The target was a 2Fe-2S iron-sulfur cluster binding domain-containing protein from Pseudomonadota.

Target sequence: MPKLVVTNREGETSEIDVENGLTVMEAIRDNGFDELLALCGGCCSCATCHIYVDGSETAGMSEMSEDEDDLLESSDHRKETSRLSCQVPLTPELDGLKVTIAPED

Starting minibinder sequence: PSLEEIKRMHRRALREFERALERPGLSERERARIQAHYNAIFRRILLMVREWKRRERARAAAQ

The two are predicted to dock like this:
């Protein structure tokens, strides 16, 4: 069972147990991190699920689509490590993945 | 439009969407209408970014 390490906007880090097959967004939301708004009514509103993927381990992570890339480009907080968490399915290869909830746009 | 203008449009749309969803007493039908309205706006913004990026690539290649 993979673990996800989440740092909130206050800098507080929590380790949560997740099920394979959930997205990072779903794992974060299910564990009470309400500051990740995830206004999820389609891919365009998923821009509110913006996170940073910390660390170097990205093997097995889903590839960023053109839509995701374009949505992130419209954010003032985009970094090299930015992903939309609804686009990142959790797999056993991502055990211990570290993410930080991005600032609100 | 410039990338900065597109970013402003995106921030404005997000704030308006969030504000619209905060209204008390929204029915599921009303919520669905608001969602559809802003999804269309976000799709347009995405396409503006895509076109801006296409133009920037063409400019760089012509150097």
């Amino acid at each position: 069972m993979p673990k996800l390490v989440v740092t909130n906007r206050e800098g507080e880090t929590s380790e949560i147990d997740v099920e394979n097959g959930l997205t990072v967004m779903e794992a974060i939301r299910d564990n009470g991190f309400d500051e990740l708004l995830a206004l999820c009514g389609g891919c365009c509103s998923c821009a509110t699920c913006h996170i940073y993927v910390d660390g170097s381990e990205t093997a097995g992570m889903s590839e960023m689509s053109e839509d995701e890339d374009d949505l992130l480009e419209s954010s003032d907080h985009r970094k090299e490590t930015s992903r939309l968490s609804c686009q990142v399915p959790l797999t056993p290869e991502l055990d211990g993945l570290k993410v930080t909830i991005a600032p609100e746009d | 439009p410039s990338l900065e203008e597109i970013k402003r449009m995106h921030r404005r749309a997000l704030r308006e969407f969030e504000r619209a969803l905060e209204r008390p007493g929204l029915s599921e039908r009303e919520r669905a209408r608001i969602q559809a309205h802003y999804n269309a706006i976000f799709r347009r913004i995405l396409l503006m970014v895509r076109e801006w990026k296409r133009r920037e690539r063409a400019r760089a290649a012509a150097q």

All structures and effects on binding described here were computed, not measured.

Step 1 introduced K7→R in the binder's first helix, where the lysine had rested against target S74 and formed a salt bridge with D76. The variant scored above the starting design and became the template, the best design so far and the basis for further mutations. R7 kept the S74 contact but paired with target E73, also hydrogen-bonding to its backbone. Arginine's broad guanidinium group probably helped by engaging a carboxylate and the main chain together.

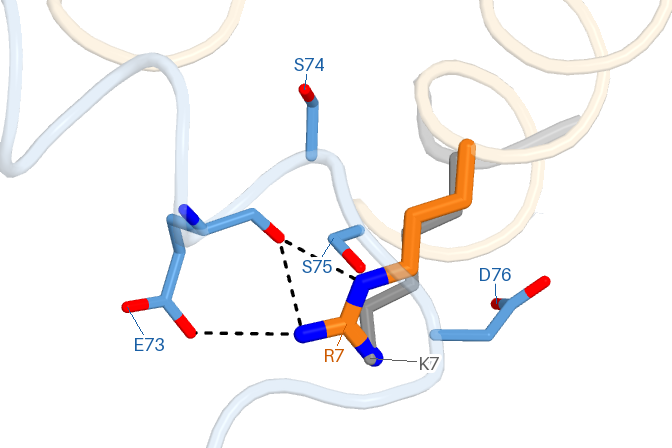
K7→R beside target E73, S74, S75 and D76, with the old side chain in gray, the new one in orange and target residues in blue. Throughout, dashed lines are the polar contacts of just the one model drawn; the discussion ignores those that don't recur across predictions.

Step 2 combined L21→K in helix 1 with R50→A in helix 2. The leucine had grazed target L39, while the arginine had formed salt bridges with target E66, D67 and D70. The pair was predicted to bind more weakly and was discarded. No reliable pose emerged. Removing a positive charge from three carboxylates was a plausible cause, although the two mutations were not separated.

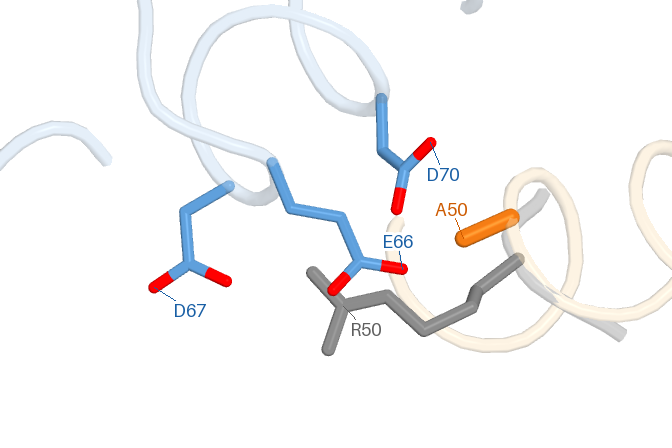
R50→A near target E66, D67 and D70, with the variant laid onto the earlier design's pose.

In step 3, L46→V shortened a helix 2 side chain that had lain against target D67 and D70. The variant scored level with the template and was not kept. V46 touched target L71 instead, a more natural partner for a nonpolar group, but the exchange brought no evident advantage.

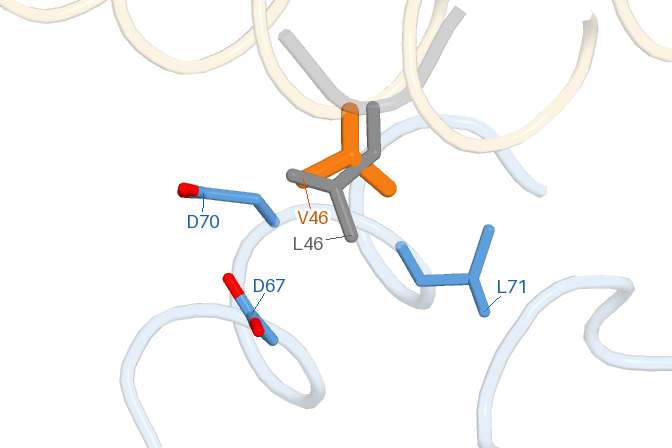
L46→V with target D67, D70 and L71.

Step 4 made two mutations in helix 1, L14→T and E18→R. The leucine had contacted target T48, and the glutamate had sat close to the like-charged target E104. Predicted to bind more tightly, this variant became the template. R18 formed a salt bridge with E104 and leaned on target L37, whereas T14 only brushed L39 and T48. Elsewhere, binder F17 gained contact with target C40, while binder H10 and N39 each lost a hydrogen bond. Turning repulsion into attraction was the likeliest benefit, but neither mutation was tested alone.

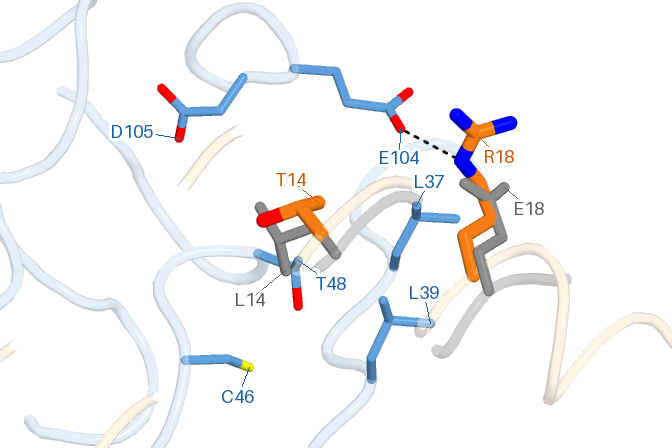
E18→R and L14→T among target L37, L39, C46, T48, E104 and D105.

Step 5 tested R50→Y, replacing the arginine that bridged target E66, D67 and D70. The variant scored far below the template and was dropped. Its placement on the target was uncertain. Tyrosine offers bulk and a hydroxyl but no positive charge, which probably made it a poor partner for this acidic cluster.

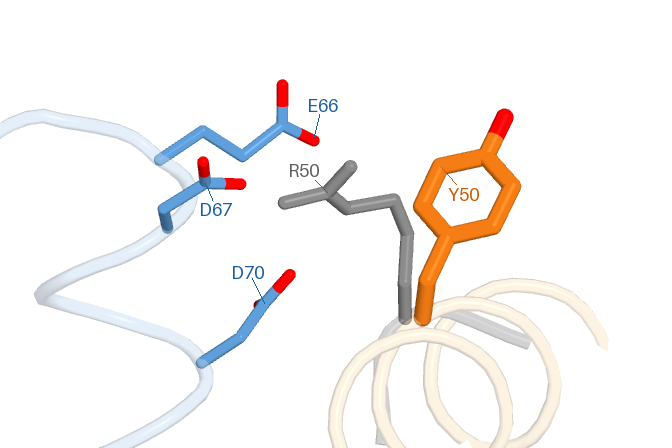
R50→Y facing target E66, D67 and D70.

Step 6 paired N39→A with K53→R, both in helix 2. The asparagine had touched target S45, and the lysine had formed salt bridges with target D69 and D70 while resting on E73. The design was predicted to bind better, and both mutations were carried forward. R53 retained those bridges and added one to E73, though it remained near the positive target R78. A39 made only faint contact with S45, and binder H10 gained a hydrogen bond to target D105. Reaching a third carboxylate may have helped, but a contribution from the alanine could not be excluded.

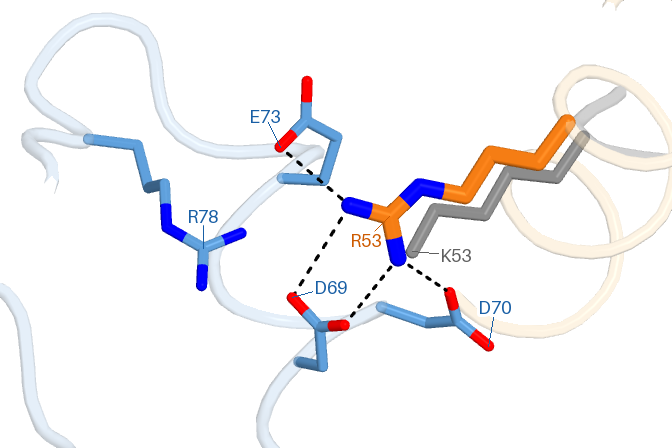
K53→R with target D69, D70, E73 and R78.

In step 7, R11→N replaced a helix 1 residue that had contacted target D105 and formed a salt bridge with D76. Predicted binding was essentially unchanged, so the template stood. N11 hydrogen-bonded to D76 and still touched D105, while binder H10 lost its bond to the backbone of target S74. A neutral polar side chain apparently sufficed at position 11.

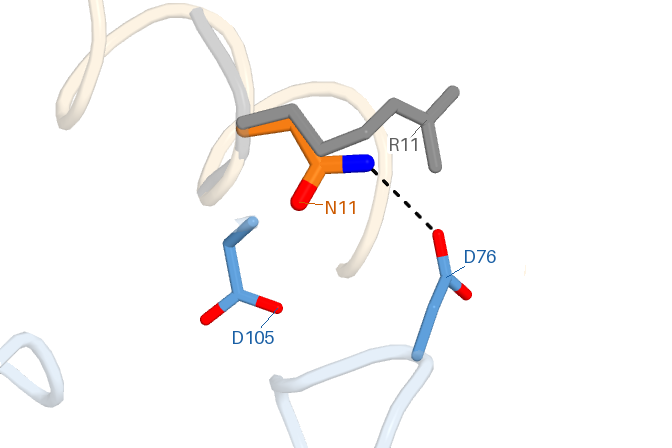
R11→N next to target D76 and D105.

Step 8 brought together H10→F and F17→M in helix 1. The histidine had hydrogen-bonded to target D105 and to both the side chain and backbone of S74, and the phenylalanine had lain on target L39, C40 and C46. The variant scored about the same as the template and was set aside. F10 contacted target A47, S74, S75 and D105 without hydrogen bonds, and M17 reached only L39 and C40. A new bond from binder R15 to the backbone of target D105 may have offset some of these losses.

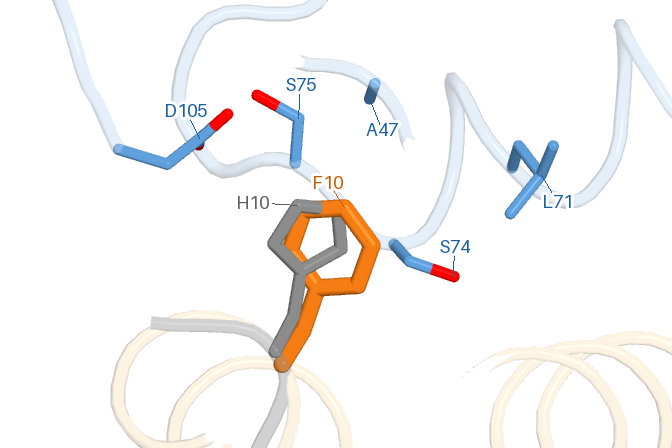
H10→F with target A47, L71, S74, S75 and D105.

Step 9 combined H10→F with V49→L. The histidine had bonded to target S74 and D105, and the helix 2 valine had fitted against target D70, E73 and S74. This variant was predicted to bind far worse and was rejected. The complex could not be modelled with confidence, leaving it unclear whether lost hydrogen bonds, added bulk or both were responsible.

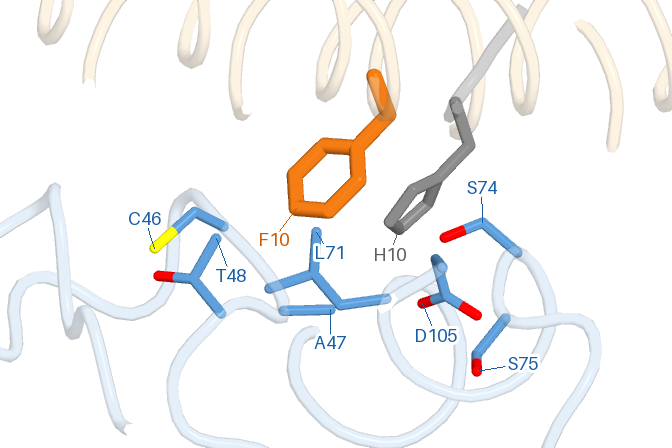
H10→F amid target C46, A47, T48, L71, S74, S75 and D105.

Step 10 applied H10→F alone, again removing the hydrogen-bonding partner of target S74 and D105. It scored far below the template, which was retained. F10 made the same contacts as in step 8, and binder R53 lost its salt bridge to target E73. A ring unable to donate or accept ordinary hydrogen bonds seemed ill suited to this polar site. The penalty depended on context, however, since it had not appeared alongside F17→M.

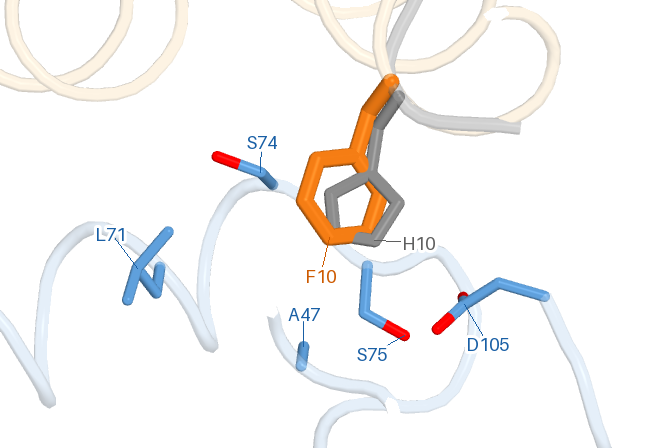
H10→F shown with target A47, L71, S74, S75 and D105.

Step 11 isolated V49→L, enlarging the side chain that sat against target D70, E73 and S74. Much weaker binding was predicted, and the mutation was not adopted. No dependable pose was obtained. Valine probably filled the space against this target helix already, so that the longer leucine hindered close approach.

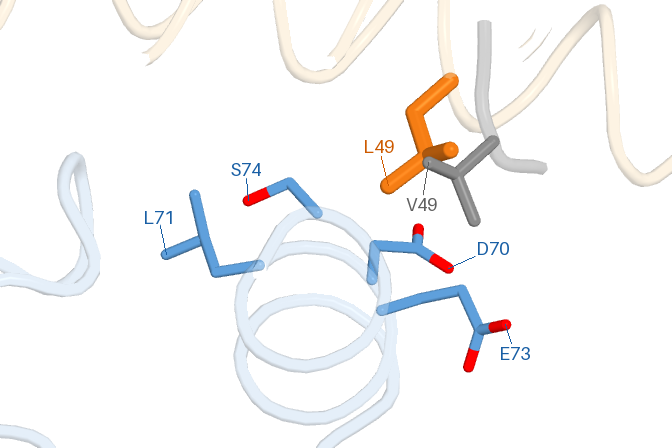
V49→L against target D70, L71, E73 and S74.

In step 12, F17→M was made by itself, at the position covering target L39, C40 and C46. The variant scored on a par with the template and did not replace it. M17 kept L39 and C40 but lost C46, suggesting that this patch accepted a flexible hydrophobic side chain as readily as an aromatic one. The contacts did not establish why this neutral mutation had masked the cost of H10→F in step 8.

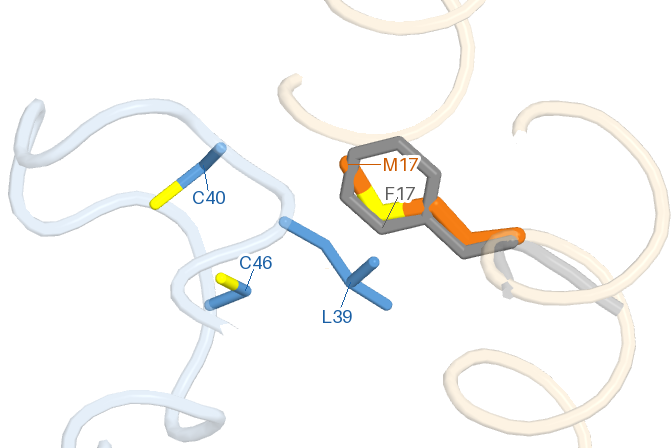
F17→M over target L39, C40 and C46.

Step 13 coupled E30→D with V49→L, both in helix 2. The glutamate had made no consistent contact with the target, whereas the valine had adjoined target D70, E73 and S74. The pair was predicted to bind far more weakly and was discarded. Once more the pose was unresolved. V49→L had done as much on its own, so it was the probable cause, and little could be learned about D30.

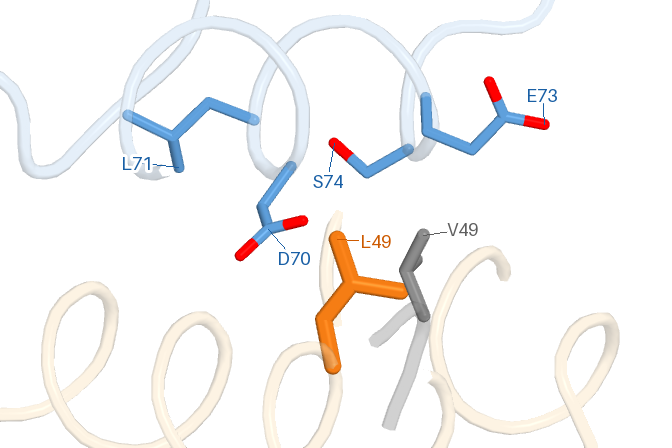
V49→L beside target D70, L71, E73 and S74.

Step 14 introduced I45→L in helix 2, where the isoleucine had only skimmed target S74. The variant scored below the template and was not kept. L45 had no persistent target contact, binder R7 no longer touched target S75, and binder H10 lost its hydrogen bond to target D105. The altered branching may have shifted the binder's helices against each other, though the contacts did not demonstrate this.

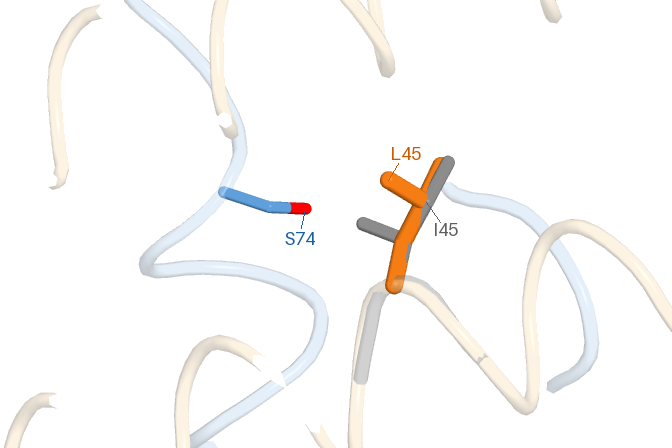
I45→L near target S74.

Step 15 revisited L46→V, with the leucine still lying against target D67 and D70. This time the variant was predicted to bind more tightly, and it became the template. V46 again contacted target L71. The same exchange had been neutral in step 3, so any benefit of this nonpolar pairing seemed to depend on the mutations acquired in steps 4 and 6. The contacts at position 46 did not explain the difference.

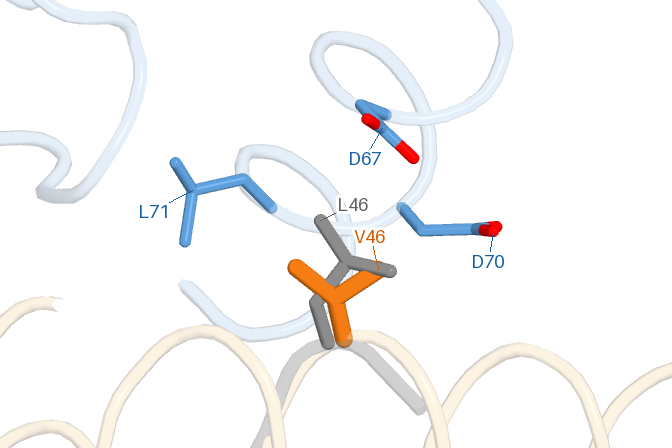
L46→V alongside target D67, D70 and L71.

Step 16 tested R50→S at the arginine paired with target E66, D67 and D70. Predicted to bind worse, the variant was dropped. S50 scarcely reached D70, and a new contact between binder V46 and target D70 did not compensate. Small, aromatic and polar replacements had now all appeared in poorer designs, pointing to a need for positive charge and reach at position 50.

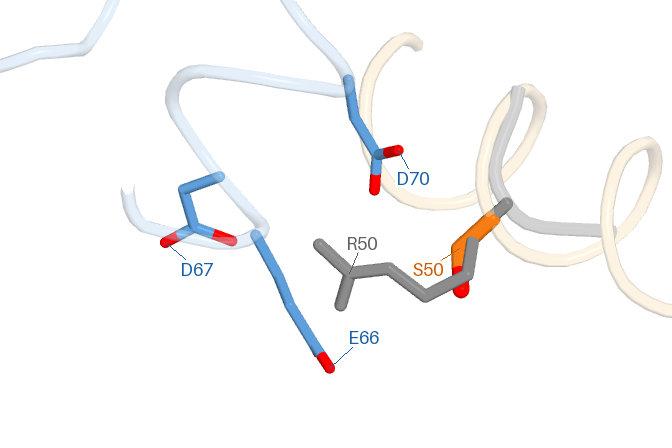
R50→S with target E66, D67 and D70.

In step 17, R53→L replaced the arginine that formed salt bridges with target D69, D70 and E73. The variant scored below the template and was rejected. L53 retained only a marginal contact with D70. Losing the salt bridges probably outweighed any relief from repulsion by target R78.

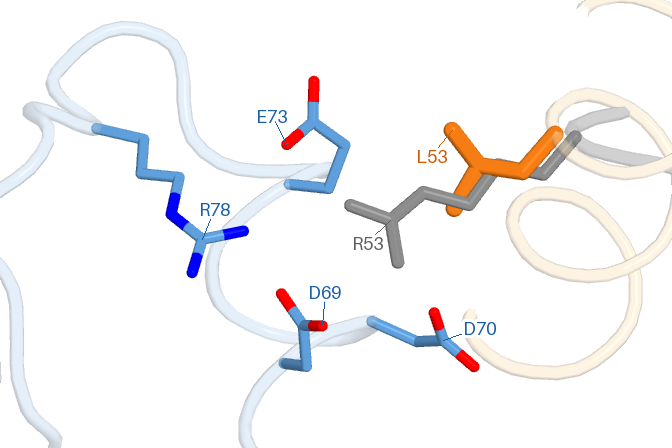
R53→L near target D69, D70, E73 and R78.

The best design overall was the template from step 15, carrying K7→R, L14→T, E18→R, N39→A, L46→V and K53→R. It was predicted to bind far better than the starting design, with a confidently modelled interface.

Final minibinder sequence: PSLEEIRRMHRRATREFRRALERPGLSERERARIQAHYAAIFRRIVLMVREWRRRERARAAAQ

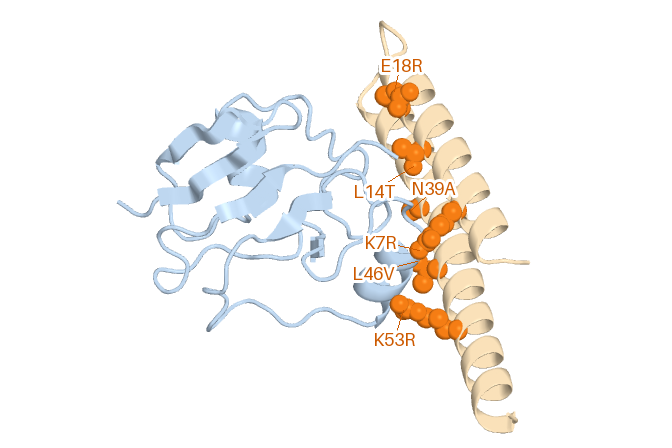
The final complex, with the target in pale blue, the binder in pale orange and side chains that differ from the start as orange spheres.

Overall, the predictions favored a binder that met this acidic target with long, positively charged side chains. R50 and R53 served the target helix running from E66 to S74, R7 engaged its E73 and the neighboring backbone, and R18 paired with target E104, although the gains at 18 and 53 came with accompanying mutations. Position 11 was more permissive, accepting asparagine opposite target D76.

Between these charges, the predictions favored a hydrogen-bonding histidine at binder position 10 against target S74, a compact valine at 49 and isoleucine at 45. Valine at 46, facing target L71, was preferred only in the later template. Position 17 accepted either phenylalanine or methionine over target L39 and C40. The changes to avoid, by these predictions, were removing the charge at 50 or 53, placing leucine at 45 or 49, and substituting phenylalanine alone for H10.